Client: The target is a SprT-like domain-containing protein from Lactobacillaceae: MTDEELTELIKKVSQKYFGKPFVHKANFNGRLKTTGGRFHLKDRHIDINPRVYQIYGMPELVGVIKHELCHYHLYNAGLPAKHRDKEFKILLKKVNGLRYAPKLTTGKKMHKNIHLYECSKCHLKYQRVRKLDTSRYVCGKCHGKLKFVKDIQMSS

The starting nanobody, numbered sequentially along its chain, is: QVQLVESGGGLVQAGGSLRLSCAASGFTSSNYVIRWYRQAPGKEREWVAAIMSSDGEIYYADSVKGRFTISRDNAKNTVYLQMNSLKPEDTAVYYCNVRERDERGYAYDYWGQGTQVTVSA

Folding the sequences together gives this model.
């Protein structure tokens, strides 16, 4: 995928999900490591980590694009546009954008054993590197009891 | 809880067809992506096709567009990959993957065991 193809994709996503045009520049930036993408305030361009598409394909690429377009459109409207602002959170959920970049680093860790827990009431999931003491800790959302589900291996 | 069970791999001649199935159950989130990946010997795992839970959007890698079709049977919690016009280059282990996001935005990846597809010349 070229920078021109990326720019056209961002224009399509902006029109389809935001109902607004994207009219600035976009490019892939191979120097990004853990970051999925950025919106640059000064010239309003968007750059994207090329590994998002290489590793995860269109679903994650579109999700990261939606995330950056939330910054872009809120900023251009003079609205609060930071991750902590409710306007950003509401818009991100509305368009089903990604809040966090997917794992993009290579060669770091081959396998990581992750312990998966689930709330018995609201079914919210918790990933932990260390085993959780379910006798001491409860669900942070609803205070329900946490149960161990299984171990998951995370490959890089 | 989350279970991914793949089936339908095998040996087929070039130009032939196979249908892969992934029985996928145990998800509690309504926000997930079901994907097929493949890995040929000596190559990196590559993305093949995806279907979004939220709106049913479907995506294909360029190498399989027009030949492969991903579909979903919600009643059976099963995702299919119909592979037509198979080429020797399609020979790989095919993996079903589910990526689920919770309301906090954290992602969880689940992988099937893989199923071998071999396309003979």
């Amino acid at each position: 995928m070229t920078d021109e193809e990326l720019t056209e994709l961002i224009k399509k996503v902006s029109q389809k999900y935001f109902g607004k045009p994207f009219v600035h520049k976009a490019n892939f930036n191979g120097r990004l490591k853990t970051t999925g993408g950025r919106f640059h305030l000064k010239d309003r361009h968007i750059d994207i980590n090329p590994r998002v598409y290489q590793i995860y394909g269109m679903p994650e690429l579109v999700g990261v694009i939606k995330h950056e377009l939330c910054h872009y459109h809120l900023y251009n409207a003079g609205l609060p546009a930071k991750h902590r602002d409710k306007e950003f959170k509401i818009l991100l959920k509305k368009v089903n954008g990604l809040r966090y970049a997917p794992k993009l680093t290579t060669g770091k860790k081959m396998h990581k054993n992750i312990h998966l827990y689930e709330c018995s009431k609201c079914h919210l999931k918790y990933q932990r590197v260390r085993k959780l003491d379910t006798s001491r800790y409860v669900c942070g959302k609803c205070h329900g009891k946490l149960k161990f589900v299984k171990d998951i291996q995370m490959s890089s | 809880q989350v279970q991914l069970v793949e089936s339908g791999g095998g040996l087929v001649q070039a130009g032939g067809s196979l249908r892969l199935s992934c029985a996928a159950s145990g998800f509690t989130s309504s926000n997930y992506v079901i994907r097929w990946y493949r890995q040929a010997p000596g190559k990196e795992r590559e993305w093949v096709a995806a279907i979004m839970s939220s709106d049913g959007e479907i995506y294909y890698a360029d190498s399989v567009k027009g030949r492969f079709t991903i579909s979903r049977d919600n009643a059976k919690n099963t995702v299919y990959l119909q592979m037509n016009s198979l080429k020797p280059e399609d020979t790989a282990v095919y993996y079903c993957n589910v990526r689920e996001r919770d309301e906090r935005g954290y992602a969880y990846d689940y992988w099937g065991q893989g199923t071998q597809v071999t396309v003979s010349a």

Consultant: All structures and binding outcomes here are computed, not measured.

Client: Would E57Y with Y59M be a step backward for this binder?

Consultant: Yes, predicted binding worsens sharply. In the starting design, our template, CDR2 residue E57 forms a salt bridge with target K16, and Y59 lies against target M58 and P59. The variant has no reliable pose, so I can only infer that losing the charge, the ring or both is costly.

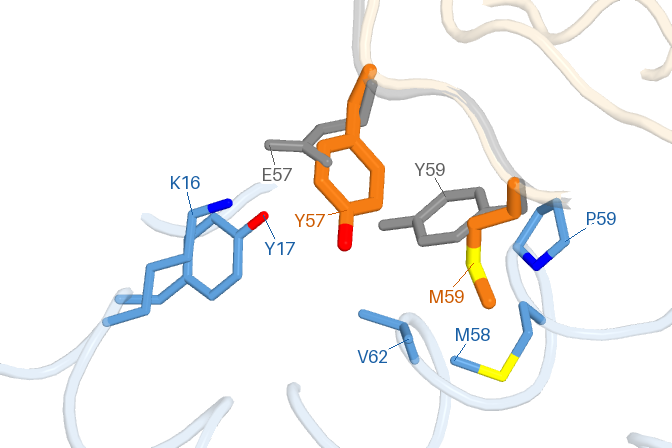
Y59M and E57Y near target K16, M58 and P59, with old side chains gray, new ones orange and target residues blue. Throughout, dashed lines are the polar contacts of just the one model drawn; the discussion ignores those that don't recur across predictions.

Client: True or false: relative to the template, M52E with Y108T would favor binding.

Consultant: True, by prediction, and this becomes the template. In CDR2, M52 rests on target P59, which E52 only grazes. In CDR3, Y108 lies against target L116, K125 and Q127 and hydrogen-bonds to the K125 backbone, while T108 makes no lasting contact. The pose shifts, and CDR3 also lets go of target L124 and K141. These losses don't explain the gain, though they suggest that patch is dispensable.

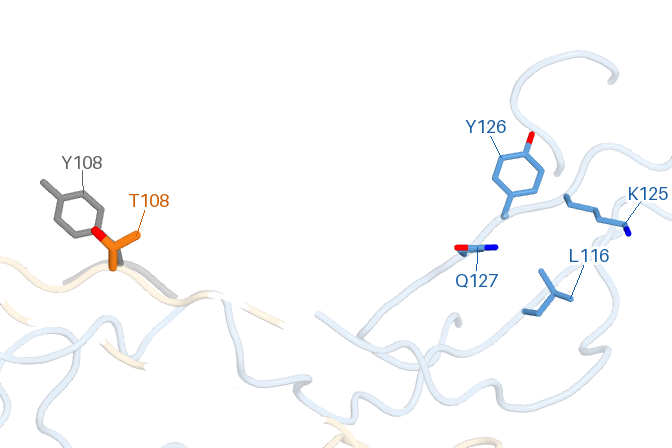
Y108T with target L116, K125 and Q127.

Client: Does the R35V, A50S, R99D variant hold on to the target more tightly?

Consultant: Seemingly not; its modelled grip loosens. The binder's R35 in CDR1 and R99 in CDR3 both pair with target E60, and R35 hydrogen-bonds to the target's Y56 backbone. In a different pose, V35 just brushes target P59, and S50 sits on it as A50 does. D99 pairs with target K108 but puts negative charge near E60, which may be unfavorable.

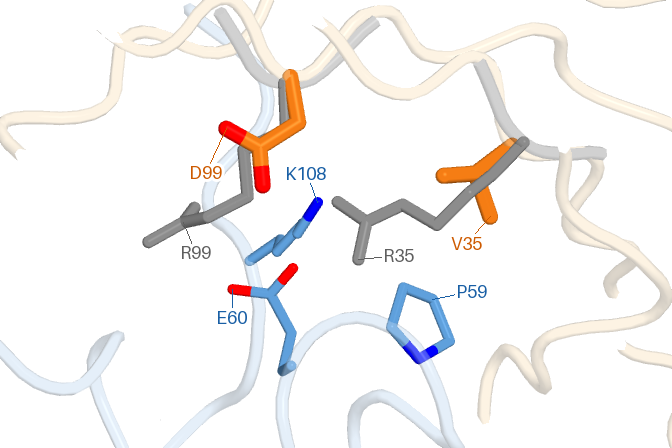
R99D and R35V with target P59, E60 and K108.

Client: Would the N31Q, Y59W, Y106I variant bind less well than the template?

Consultant: Yes, far less well in the prediction. N31 in CDR1 hydrogen-bonds to target N96, which the longer glutamine hardly touches. W59 still covers target M58 and P59, and I106 keeps the CDR3 contact with target Y100. But the pose shifts, breaking hydrogen bonds from binder S54 to target N96 and binder D55 to target Y17. Those polar contacts may matter more than packing alone.

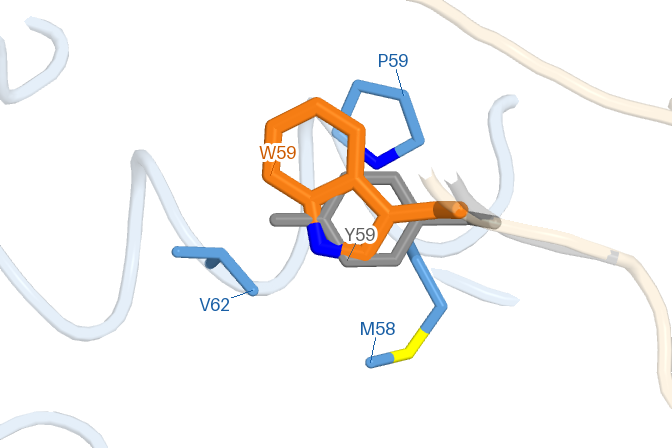
Y59W with target M58, P59 and V62.

Client: Would N31S, Y59Q and Y106R together be a setback?

Consultant: Yes, a large predicted one, with no dependable pose. Serine may be too short to reach target N96, glutamine has no ring to lay on target P59, and arginine brings charge to the contact with target Y100. Any of these could contribute.

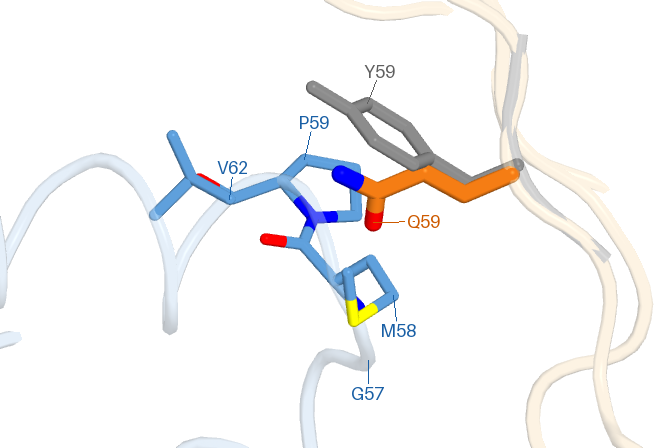
Y59Q with target G57, M58, P59 and V62.

Client: True or false: R35S, E52R and R101K would favor binding.

Consultant: False; they are predicted to disfavor it strongly. S35 gives up the links to target Y56 and E60. In CDR3, K101 keeps R101's contact with target L98 and bonds to the N96 backbone, but loses the E60 salt bridge. R52 hydrogen-bonds to target Y17 yet sits near target K16 and K66, where like charges probably repel. The pose shifts, and binder S54 loses its bond to N96.

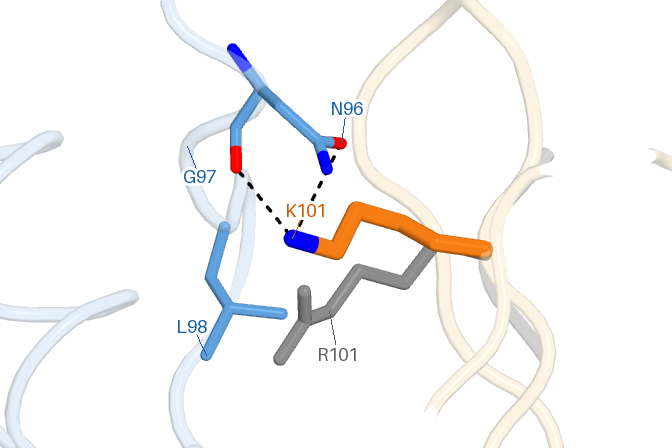
R101K with target N96, G97 and L98.

Client: Does the N31H, R99T, Y106L variant grip more tightly?

Consultant: Seemingly not; its computed hold weakens. H31 only skims target N96 and L98, without asparagine's hydrogen bond, and neutral T99 cannot form a salt bridge with target E60. L106 still meets target Y100. The shifted pose adds some contacts but breaks the bond from binder D55 to target Y17, so lost polar pairings are a plausible cause.

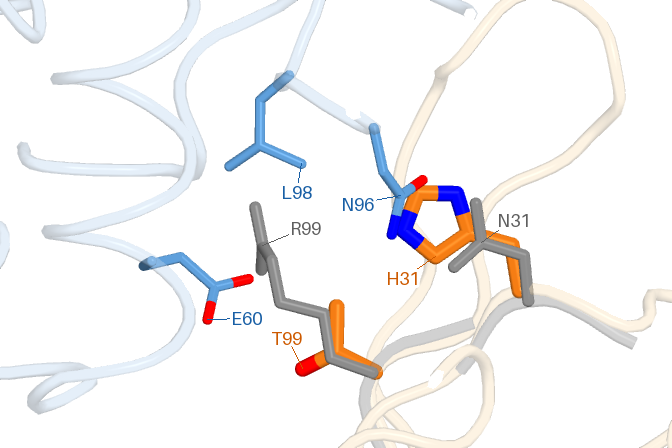
R99T and N31H with target E60, N96 and L98.

Client: Would R99A with R104M bind less well than the template?

Consultant: Yes, much less well by prediction, and no convincing pose emerges. Alanine removes the binder's R99 salt bridge to target E60, while R104 in CDR3 has only a glancing contact with target Y100 to lose. I can't tell which change is responsible.

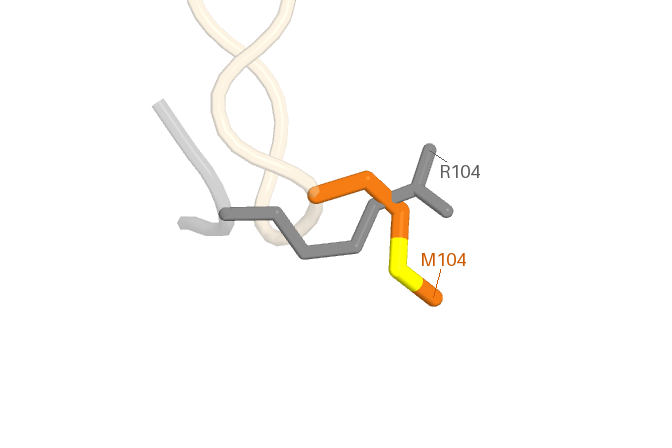
R104M, with no target residue close enough to be drawn.

Client: Would R35N, R99S and G105M be a step backward?

Consultant: No, a predicted step forward, and this is the new template. In CDR3, G105 scarcely reaches target Y100, whereas M105 lies against target L92, K93 and N96 and forms a backbone-to-backbone hydrogen bond with target R99. A flexible, nonpolar methionine plausibly suits the leucine and the lysine's hydrocarbon stem.

N35 and S99 only brush target P59 and E60, respectively. As the pose shifts, binder R101 trades E60 for hydrogen bonds to target N96, and framework W47 settles on P59. So the E60 salt bridges prove dispensable in this combination, though no single change can take the credit.

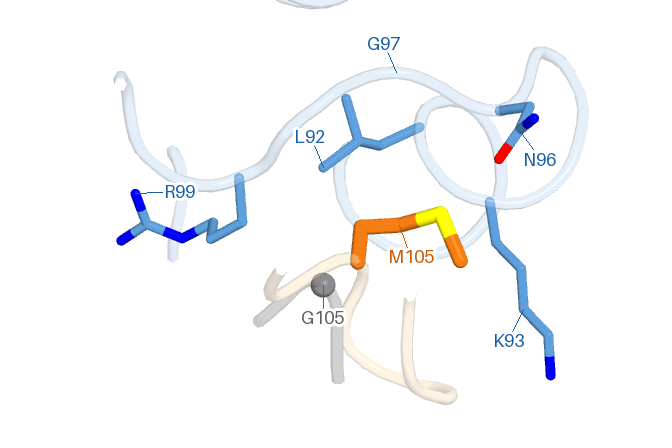
G105M with target L92, K93, N96 and R99.

Client: True or false: D55H, Y59Q and N97T would favor binding.

Consultant: False; predicted binding falls steeply, leaving no trustworthy pose. In the template, D55 in CDR2 hydrogen-bonds to target Y17, and Y59 spans target M58, P59 and V62. N97 in CDR3 has no stable contact. I suspect the loss of the carboxylate or the ring, though an indirect effect of T97 is possible.

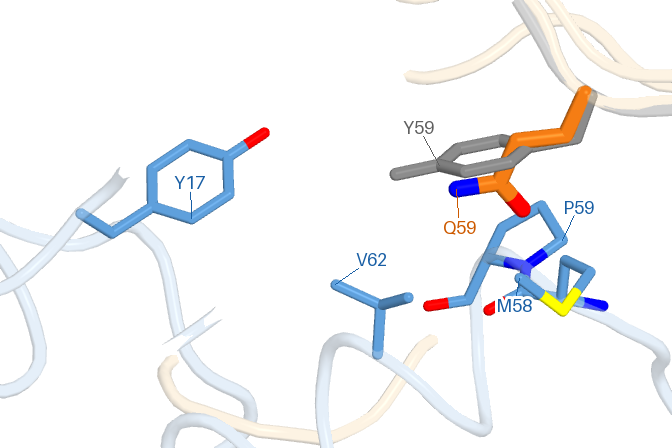
Y59Q with target Y17, M58, P59 and V62.

Client: Does the N35R, M105G variant hold on more tightly?

Consultant: Seemingly not; its modelled grip loosens greatly. R35 regains the bond to the target's Y56 backbone and the salt bridge to E60. G105 keeps the backbone bond to target R99 but has no side chain to lay against L92, K93 and N96. The pose shifts, taking binder W47 off target M58 and P59. This suggests that S99 alone doesn't account for the earlier gain, and that N35, M105 or both are needed.

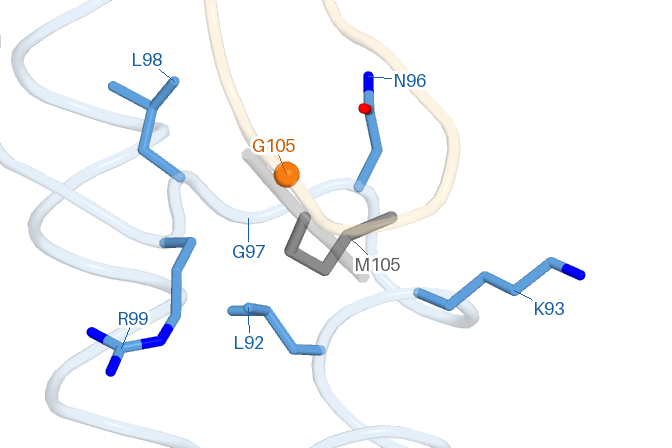
M105G with target L92, K93, N96 and R99.

Client: Would V33A with E52I bind less well than the template?

Consultant: Yes, less well, the prediction says. V33 in CDR1 rests on target P59, and the smaller alanine falls short. I52 picks up P59, where E52 only grazes target N96, but the pose shifts and binder Y59 slips off the proline. Covering P59 from position 52 apparently doesn't make up for those losses.

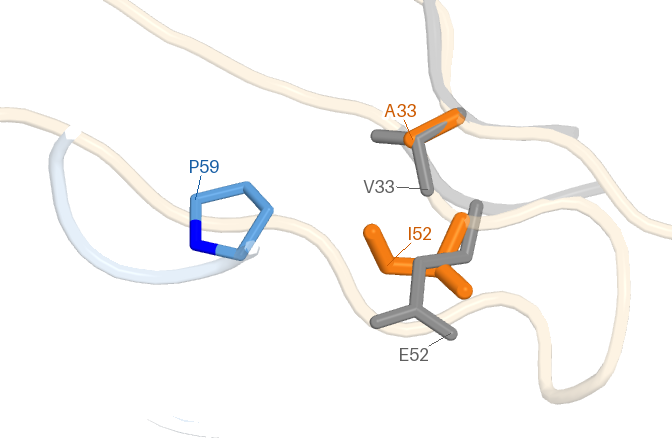
E52I and V33A with target P59.

Client: Would E57T, Y59F and S99T set the binder back?

Consultant: Yes, predicted binding worsens. T57 loses the salt bridge to target K16. F59 keeps target M58 and P59 but not V62, and T99, like serine, hardly meets target E60. In the shifted pose, binder S54 and D55 lose their bonds to target N96 and Y17. Even modest changes seem able to unsettle CDR2's polar contacts.

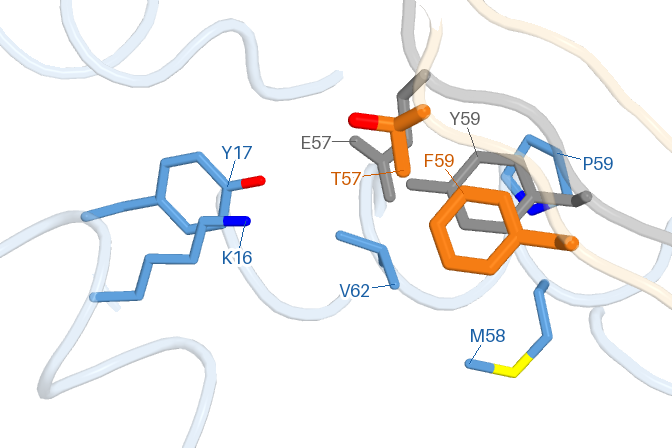
Y59F and E57T with target K16, M58, P59 and V62.

Client: True or false: E52D with D55R would favor binding.

Consultant: False; they are expected to disfavor it. The shorter D52 loses the light touch on target N96. R55 lies against target Y17 instead of hydrogen-bonding to it, and brings positive charge near target K16, which probably prefers an acidic neighbor. The pose shifts, adding framework contacts but breaking binder S54's bond to N96.

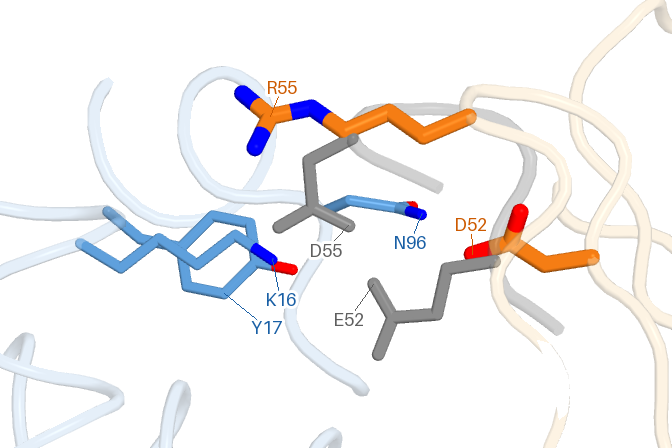
D55R and E52D with target K16, Y17 and N96.

Client: Does the Y59F, R101Q, E103D variant hold on more tightly?

Consultant: Seemingly not; its predicted grip is far looser, with no reliable pose. The template's R101 hydrogen-bonds to target N96, including its backbone, and lies along L98, which the shorter glutamine may not manage. E103 in CDR3 only skims target K93, so it has little to lose, but the missing hydroxyl in F59 could also matter.

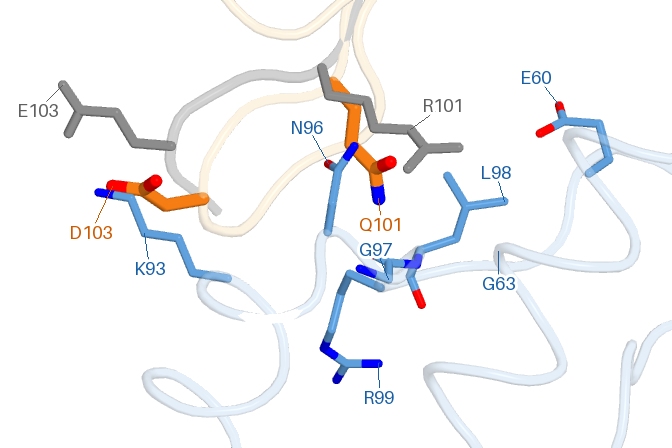
R101Q and E103D with target K93, N96 and L98.

Client: Would A50Y with N97D bind less well than the template?

Consultant: Yes, far less well by prediction, and the pose is uncertain. A50 in CDR2 sits directly on target P59, where tyrosine may be too bulky. Binder N97 has no lasting target contact, so the contacts say nothing about D97's part.

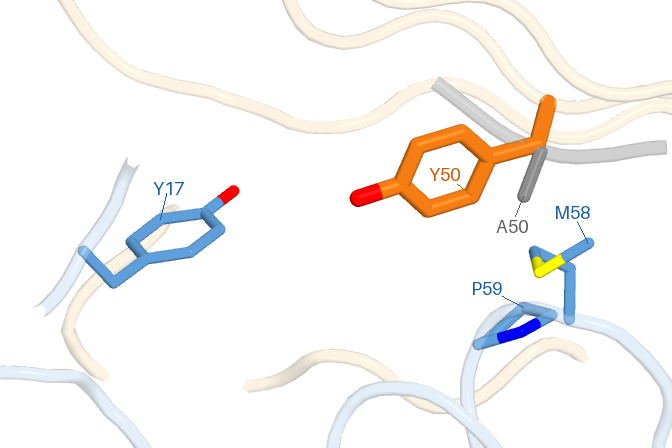
A50Y with target Y17, M58 and P59.

Client: Would N31H, R101L and D109Q be a step backward?

Consultant: Yes, computed binding worsens greatly. Q109 removes a CDR3 negative charge near target E60, which might be expected to help. But H31 and L101 both lose their hydrogen bonds to target N96, and as the pose shifts, binder S54 and M105 leave it too. Abandoning N96 likely outweighs any relief.

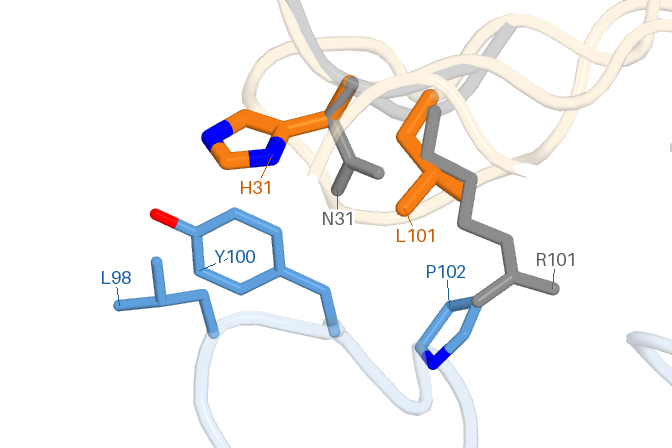
R101L and N31H with target L98, Y100 and P102.

Client: Which design is best overall, and what does this target want?

Consultant: The best carries R35N, M52E, R99S, G105M and Y108T. It is predicted to bind far better than the start, with a confidently modelled interface: QVQLVESGGGLVQAGGSLRLSCAASGFTSSNYVINWYRQAPGKEREWVAAIESSDGEIYYADSVKGRFTISRDNAKNTVYLQMNSLKPEDTAVYYCNVSERDERMYATDYWGQGTQVTVSA

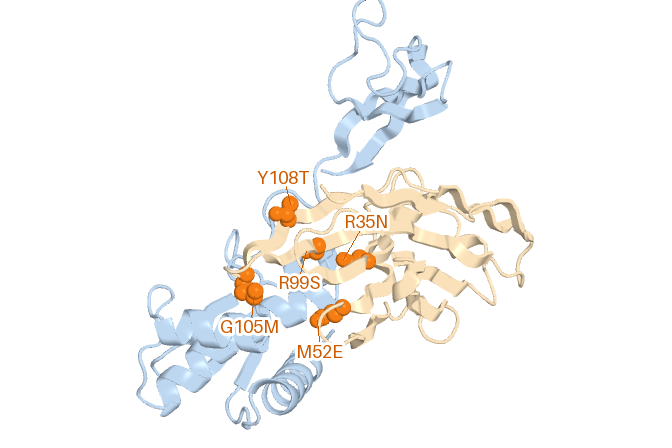
The whole final complex, target pale blue and binder pale orange, with side chains that differ from the start as orange spheres.

Consultant: The predictions favor close, mostly nonpolar cover for the target's helical M58 and P59: valine at binder 33, a small alanine at 50, tryptophan at 47 and tyrosine at 59. They favor hydrogen-bond partners for the target's loop residue N96, namely binder N31, S54 and R101. Nearby, methionine at 105 suits target L92 and K93, and tyrosine at 106 rests on target R99 and Y100. Acidic residues at binder 55 and 57 suit target Y17 and K16.

They lean against positive charge near K16, bulk at binder 50, and restoring salt bridges to E60 at the expense of hydrophobic packing. Every variant replacing binder N31, Y59 or R101 fares worse, but the changes always come in groups, so each position's role remains an inference.